# Editing a minibinder against NosL

The target is the nitrous oxide reductase accessory protein NosL from Deinococci: MQRRTIIKGLLALPLGFGLLQPALAAARPLRVGVDACPYCNMTILDARYAAQMVTTTGKVYQYDDVGCLLDHLLGYGGPQATPKELYVADFATSERREARFIPTQEAHFLFNERIRTPMGVGLLAFSSSTALEAYLKERPQHAGEKLRWNELLARGRKQAWVPGYGR

The starting design is a 66-residue helical minibinder: QDEEAFRRMSRELQELLYEGARSPDAMARFEEIVRRYRERFRGSGLRRKFLYLARHFRRQLRAALQ

Predicted structure:
């Protein structure tokens, strides 16, 4: 089965446009099997659940679970970092070895503890509410809360997202 | 170095999980890794995180073996 990369869509831009356009804010590549999460200390092996922070100094942090990004941002652990850009993998279009990142503020999240994610958080991100609903049509047993990024942050302030890691 | 040992432990468990559904001794190998690192982290500030990961990955491995 041939894998299609989302990067091909970005590479469709003419070289001339690339030279004349302002710098686009875009997620940095995730190296599956190489990059490790700064919060849970695990190697990232499934890009479909991944998240990313680009800091104000240009440092890139990769996360194996959306909950790890949330908890790191909220101060439950991990190195000191000042975020500039935040991304989550779109579950509908990402593959195990290749993430398609979308900005966290544009994402629609499905939360259900029964959804198995690398750290057991149960969060999936989608680029639209339509994509989220299509997922639930295929997996009705995963029906749960539909949330946006700021709601996830608000909940995380009360209790860490990764079970057993907060405090 | 507790942080480095924790990363090693995490990788060992992850590798077993992603290959273990095809190994007839996967659960036994999993429990041996857990036993080894339980002694390593006894008294460590990382003990709670280690115990959570062990429970979480054990559950995932059991599901994969069904």
């Amino acid at each position: 089965m041939q894998r299609r990369t989302i990067i091909k869509g970005l590479l469709a831009l003419p070289l001339g446009f690339g030279l004349l356009q302002p710098a686009l804010a875009a997620a940095r590549p995730l190296r599956v099997g190489v990059d490790a999460c700064p919060y849970c200390n695990m190697t990232i092996l499934d890009a479909r659940y991944a998240a990313q922070m680009v800091t104000t100094t240009g440092k890139v942090y990769q996360y194996d679970d959306v909950g790890c990004l949330l908890d790191h941002l909220l101060g439950y652990g991990g190195p000191q970092a000042t975020p500039k850009e935040l991304y989550v993998a779109d579950f509908a279009t990402s593959e195990r070895r290749e993430a398609r990142f979308i900005p966290t503020q544009e994402a629609h999240f499905l939360f259900n503890e029964r959804i198995r994610t690398p750290m057991g958080v149960g969060l999936l991100a989608f680029s639209s509410s339509t994509a989220l609903e299509a997922y639930l049509k295929e997996r009705p047993q995963h029906a749960g809360e539909k949330l946006r990024w700021n709601e996830l942050l608000a909940r995380g302030r009360k209790q860490a997202w990764v079970p057993g890691y907060g405090r | 170095q507790d942080e480095e040992a924790f990363r090693r432990m995490s990788r060992e468990l992850q590798e077993l999980l992603y290959e273990g559904a095809r190994s007839p001794d996967a659960m036994a190998r999993f429990e041996e890794i857990v036993r080894r690192y339980r002694e390593r982290f006894r008294g460590s500030g990382l003990r709670r995180k280690f115990l959570y990961l062990a429970r979480h990955f054990r559950r995932q491995l059991r599901a994969a073996l069904q």

The site is made of target loops. Binder helix 1 lies along target Asn41, Met42, Thr43 and Leu45. Helix 3 shares Met42 and reaches target Pro118 to Gly120 and Pro163 to Tyr165.

All structures and binding effects here come from computation, and none is measured. Each candidate is compared with the template, the best design so far, and every edit is in the binder.

## 1. Arg7Gln

What happens when a neutral amide replaces this helix 1 arginine?

Result: The candidate is predicted to bind better and becomes the template. Arg7 rests against target Asn41, whereas Gln7 meets Ala36 and makes a backbone hydrogen bond with Thr43. Binder Lys49 also gains a hydrogen bond to Asn41. The shorter, uncharged side chain may suit this largely neutral loop.

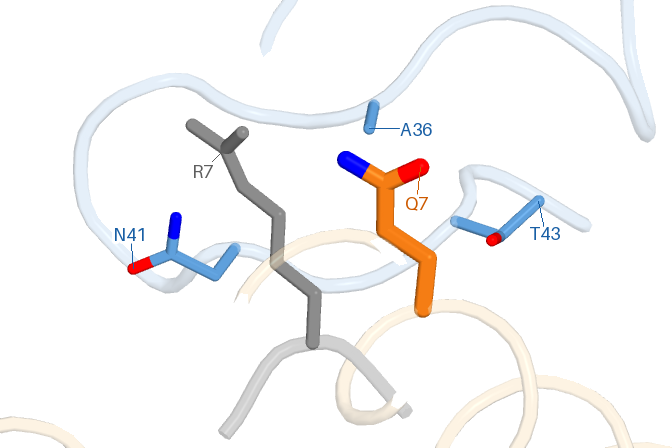
Arg7Gln beside target Ala36, Asn41 and Thr43, with the old side chain gray, the new one orange and target residues blue. Each close-up shows one of several predicted models, with close polar atoms joined by dashes; the text counts only contacts that most of the models share.

## 2. Ser23Glu

Does a negative charge in a binder loop matter?

Result: Predicted binding is essentially unchanged, and the template stays. Neither serine nor glutamate keeps in contact with the target.

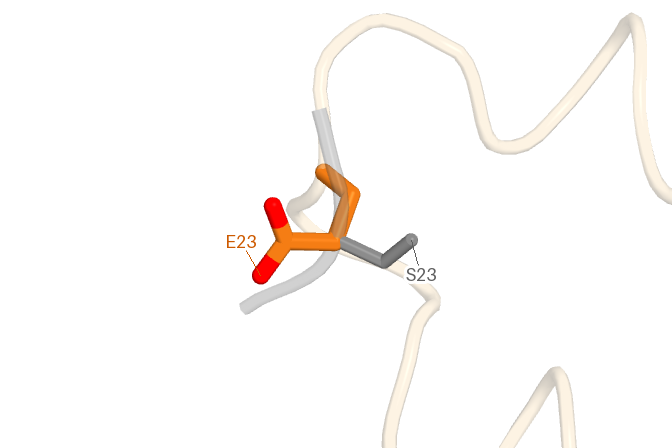
Ser23Glu, with no target residue near enough to draw.

## 3. Glu3Leu and His56Asn

What comes of editing helices 1 and 3 together?

Result: The pair is predicted to stabilize the complex, and both edits carry forward. Leu3 settles against target Asn41, which Glu3 only grazes. His56 hydrogen-bonds to the backbone of target Pro118 and Gly120 and leans on Met119, while the smaller Asn56 just brushes them.

Meanwhile, binder Tyr52 gains target Val162, and binder Gln60 meets Arg116 and hydrogen-bonds to the Thr117 backbone. Helix 3 may be seating differently, but neither edit can be credited alone.

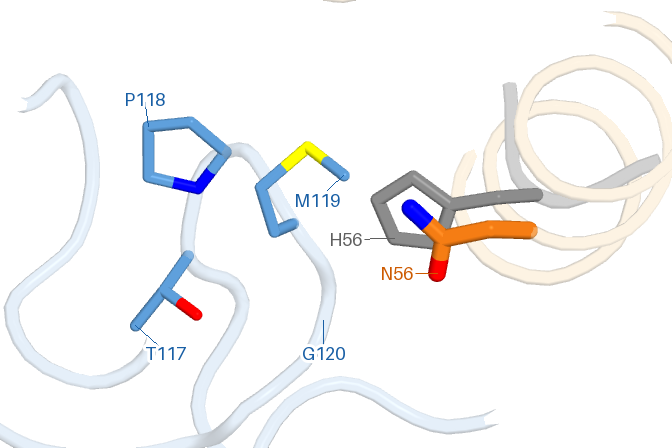
His56Asn with target Thr117, Pro118, Met119 and Gly120.

## 4. Arg11Val

Can a small hydrophobic residue stand in for arginine on helix 1?

Result: This is a better predicted binder, so Val11 joins the template. Arg11 touches target Leu45 and hydrogen-bonds to the Gly33 backbone. Valine gives up that bond but sits against both Thr43 and Leu45, suggesting that a compact nonpolar fit is worth more here.

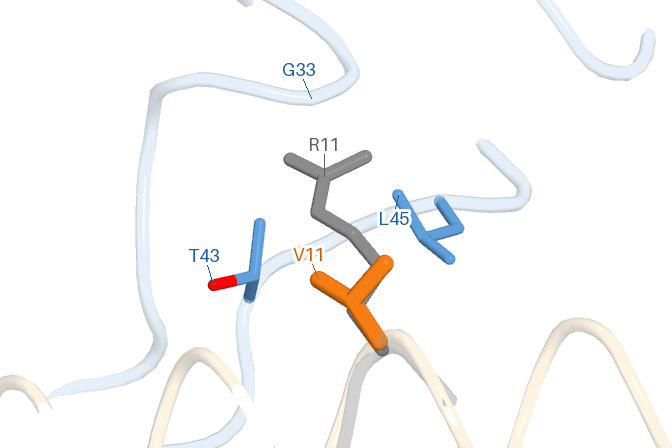
Arg11Val with target Gly33, Thr43 and Leu45.

## 5. Phe57Tyr

What does a hydroxyl add to this helix 3 ring?

Result: Predicted binding holds about level, and Phe57 stays. Tyrosine keeps the contact with target Met42 and adds a hydrogen bond to the Pro118 backbone. That bond may only repay the cost of taking the hydroxyl out of water.

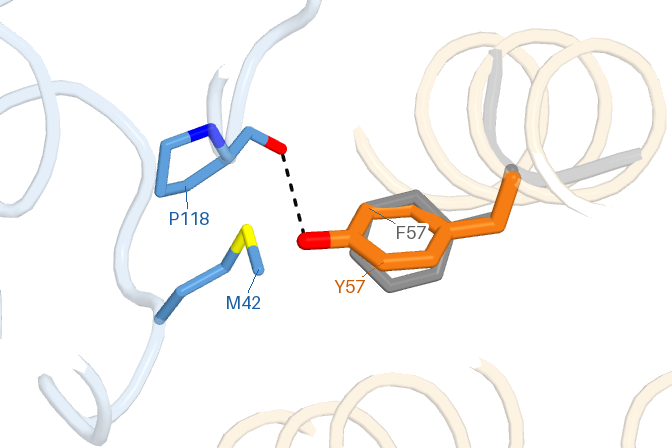
Phe57Tyr with target Met42 and Pro118.

## 6. Ser10Tyr

How does an aromatic ring fare midway along helix 1?

Result: The edit is predicted to weaken binding greatly and is dropped. Ser10 touches target Met42 and hydrogen-bonds to the Thr43 backbone. With tyrosine, the binder cannot be placed reliably, so its contacts are unknown. A rigid ring may simply not fit.

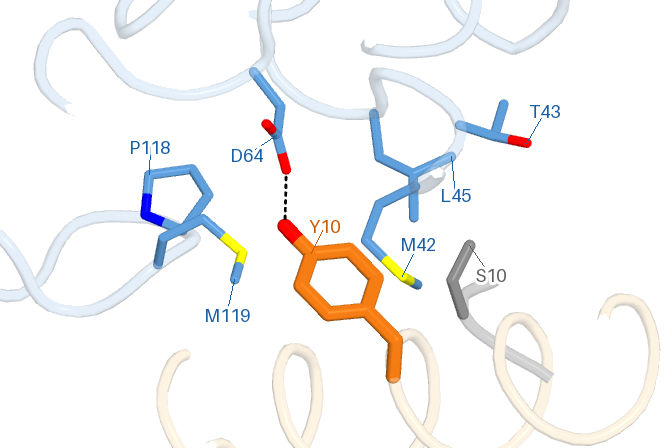
Ser10Tyr amid target Met42, Thr43, Leu45, Asp64, Pro118 and Met119.

## 7. Gln7Tyr

And what does tyrosine do at position 7?

Result: It is predicted to bind worse, so Gln7 remains. The ring keeps glutamine's contact with target Ala36 and adds Asn41. Touching more of the target does not guarantee a better fit.

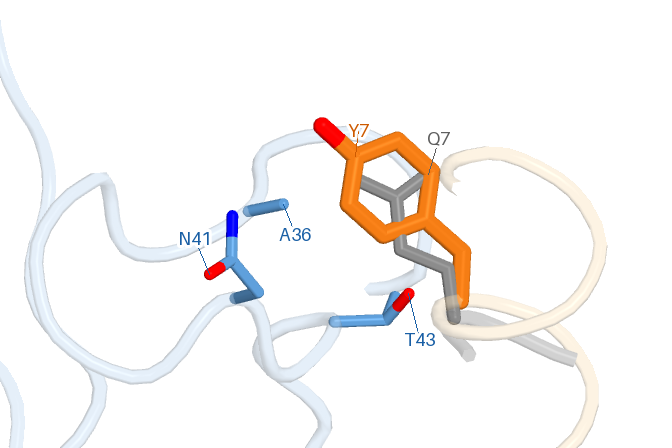
Gln7Tyr with target Ala36, Asn41 and Thr43.

## 8. Ala28Glu and Phe57Tyr

What if Tyr57 comes with a glutamate on helix 2?

Result: Predicted binding hardly moves, and neither edit is kept. Position 28 makes no lasting target contact as either residue. Tyr57 again keeps target Met42 and bonds to the Pro118 backbone without evident benefit.

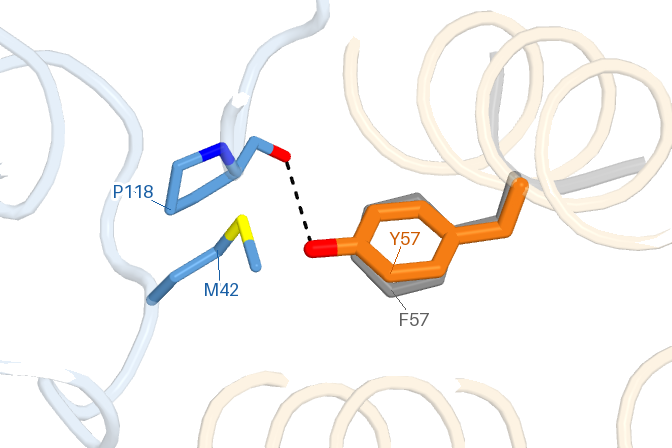
Phe57Tyr beside target Met42 and Pro118.

## 9. Gln7Met

Can a nonpolar chain of similar length replace glutamine?

Result: The candidate is a poorer predicted binder and is set aside. Both residues touch target Ala36, so the contacts do not explain the difference. The polar amide may matter.

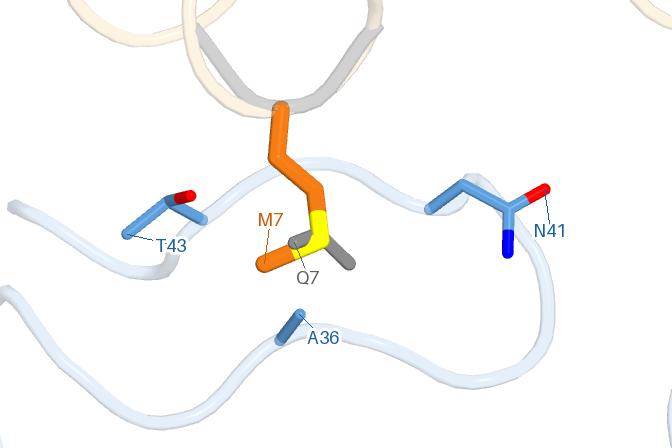
Gln7Met with target Ala36, Asn41 and Thr43.

## 10. Gln7Thr

What about a shorter polar residue?

Result: Threonine is predicted to destabilize the complex sharply, and Gln7 stays. Where glutamine rests on target Ala36, threonine only skims Ala36, Asn41 and Thr43. It probably lacks the reach, and its branched shape also suits helices less well.

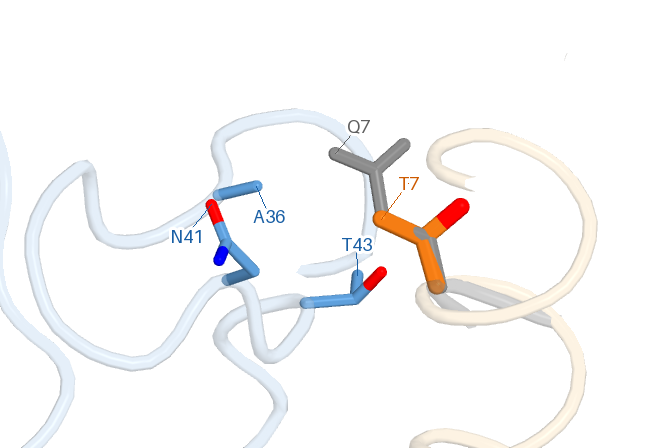
Gln7Thr with target Ala36, Asn41 and Thr43.

## 11. Arg22Gly

Does removing a loop side chain make a difference?

Result: Predicted binding is much the same, and the template stands. Position 22 has no sustained target contact before or after.

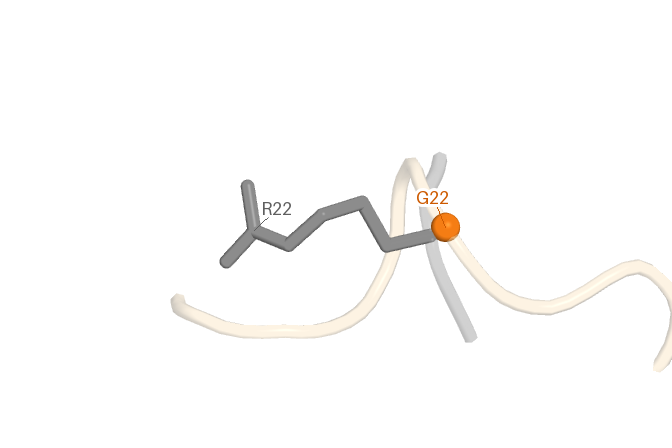
Arg22Gly, with no target residue close enough to show.

## 12. Phe57Trp

How does a larger ring behave at position 57?

Result: It is predicted to weaken binding and is not kept. Tryptophan retains target Met42 and hydrogen-bonds to the Pro118 backbone, but binder Gln14 loses its contact with Met42. Tyrosine makes a similar bond without penalty, so the extra bulk is the likelier cause.

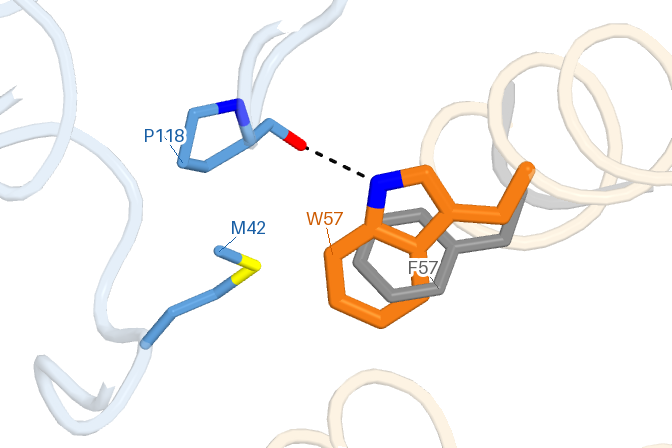
Phe57Trp with target Met42 and Pro118.

## 13. Gln14Lys

What follows from a positive charge at position 14 of helix 1?

Result: The candidate is predicted to bind far worse, so Gln14 remains. Glutamine lies against target Met42 and Leu45 and hydrogen-bonds to the Thr43 backbone. The lysine variant has no trustworthy bound structure. Plausibly, a charge sits badly between these nonpolar side chains and cannot reproduce the amide's bonding.

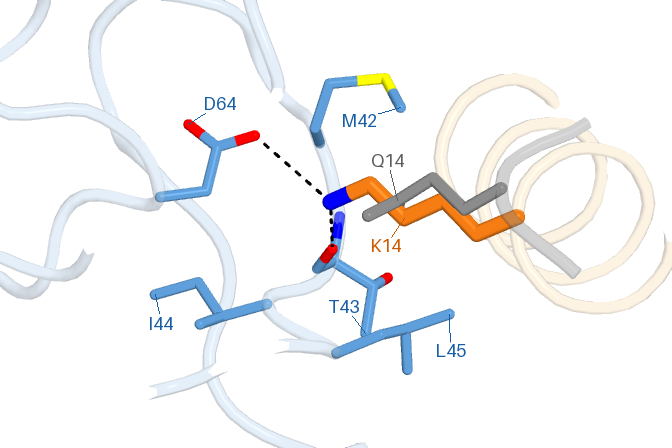
Gln14Lys amid target Met42, Thr43, Ile44, Leu45 and Asp64.

## 14. Val11Leu

What does one more carbon do at position 11?

Result: Leucine makes a much poorer predicted binder, and Val11 stays. Both touch target Thr43 and Leu45, so the contacts leave the drop unexplained. Shape may matter as well as hydrophobicity.

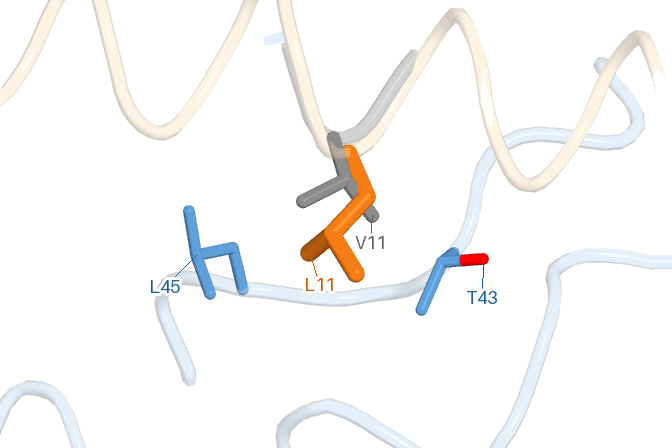
Val11Leu with target Thr43 and Leu45.

## 15. Gln7Trp

How does the largest side chain fare at position 7?

Result: It is predicted to destabilize the complex severely and is discarded. Tryptophan keeps target Ala36 and adds a hydrogen bond to the Asn41 backbone, but binder Tyr52 loses its bond to the Met119 backbone. Bulk on helix 1 may shift the binder enough to disturb helix 3.

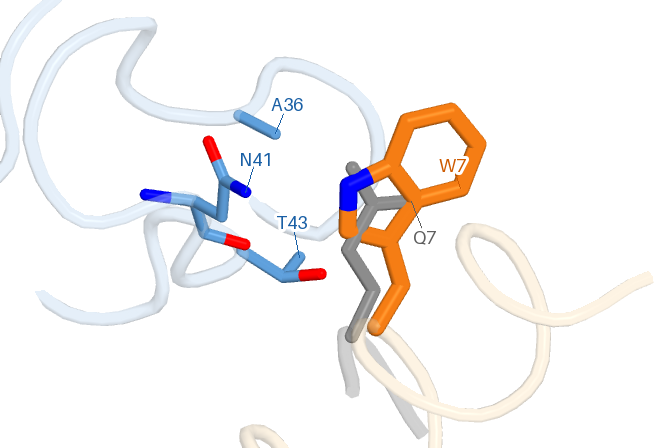
Gln7Trp with target Ala36, Asn41 and Thr43.

## 16. Gln7Arg and Tyr52Phe

What happens when arginine returns and a helix 3 tyrosine loses its hydroxyl?

Result: The pair is predicted to bind worse, and neither edit carries forward. Arg7 touches target Ala36, as glutamine does. Phe52 keeps target Met119, Pro163 and Tyr165 and trades Val162 for Gly164, but it cannot hydrogen-bond to the Met119 backbone. This candidate alone cannot apportion the loss.

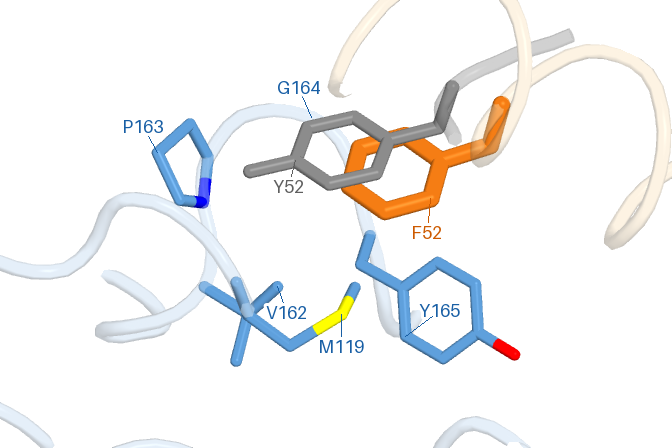
Tyr52Phe with target Met119, Val162, Pro163, Gly164 and Tyr165.

## 17. Tyr52Phe

What does the same ring edit do by itself?

Result: It is predicted to weaken binding, so Tyr52 stays. Phenylalanine lies against target Pro163, Gly164 and Tyr165 but loses Val162 and Met119, including the backbone hydrogen bond. The hydroxyl probably ties a ring resting on one target loop to the neighboring loop.

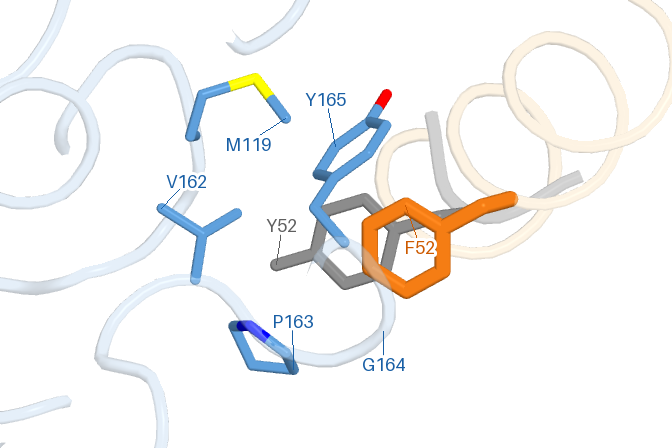
Tyr52Phe on its own, beside target Met119 and Val162 to Tyr165.

## 18. Ser10Gln and Arg48Tyr

How do an amide on helix 1 and a ring on helix 3 combine?

Result: Predicted binding is about even, and the template is retained. Gln10 keeps serine's contact with target Met42 and its bond to the Thr43 backbone, while also pressing against Thr43. Tyr48 touches target Gly164 but gives up arginine's hydrogen bonds to the Gly164 and Gly166 backbone.

Binder Gln7 trades Ala36 for a bond to the Asn41 backbone, Val11 loses Thr43, and Gln14 loses Met42. Gains and losses may cancel, and the separate effects of the edits are unknown.

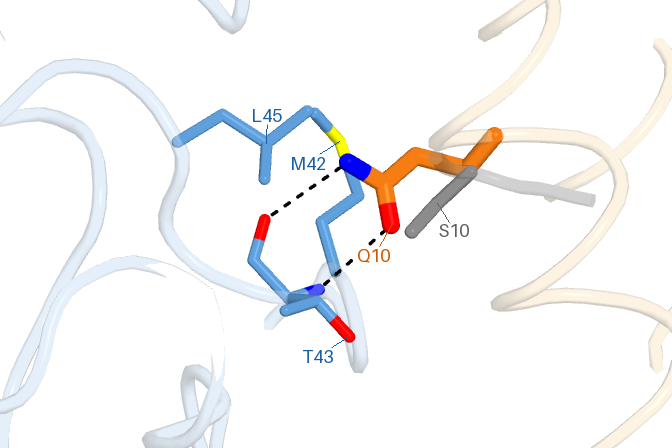
Ser10Gln with target Met42, Thr43 and Leu45.

## The best design

The best design is candidate 4: QDLEAFQRMSVELQELLYEGARSPDAMARFEEIVRRYRERFRGSGLRRKFLYLARNFRRQLRAALQ

It carries Glu3Leu, Arg7Gln, Arg11Val and His56Asn. It is predicted to bind far better than the starting design, and its interface is modelled with confidence.

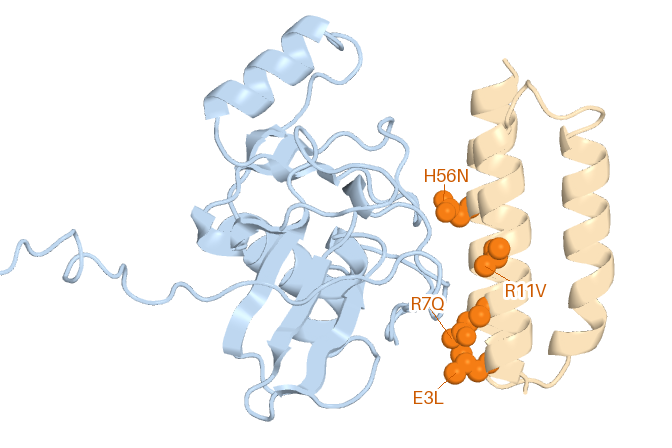
The whole final complex, with the target pale blue, the binder pale orange and side chains that differ from the start as orange spheres.

## What this target wants

The predictions favor closely fitted, uncharged side chains along binder helix 1. Leu3 and Phe6 cover target Asn41, and compact Val11 meets Thr43 and Leu45. Glutamine is the preferred residue among those tried at position 7, beside Ala36. Ser10 and Gln14 touch Met42 and hydrogen-bond to the Thr43 backbone. Glutamine is also tolerated at 10, at least alongside Tyr48.

On helix 3, the predictions favor Tyr52 with its hydroxyl, bridging target Met119 and the loop around Pro163. Binder Leu53 and Phe57 cover Met42, with tyrosine an even trade at 57. In the final model, binder Arg48, Lys49, Asn56 and Gln60 also hydrogen-bond to target backbone, though none is tested alone.

The predictions disfavor rings at 7 and 10, arginine, methionine or threonine at 7, arginine or leucine at 11, lysine at 14 and tryptophan at 57. Edits away from the interface, at 22, 23 and 28, offer no predicted gain, and an added hydrogen bond does not make up for a poor fit.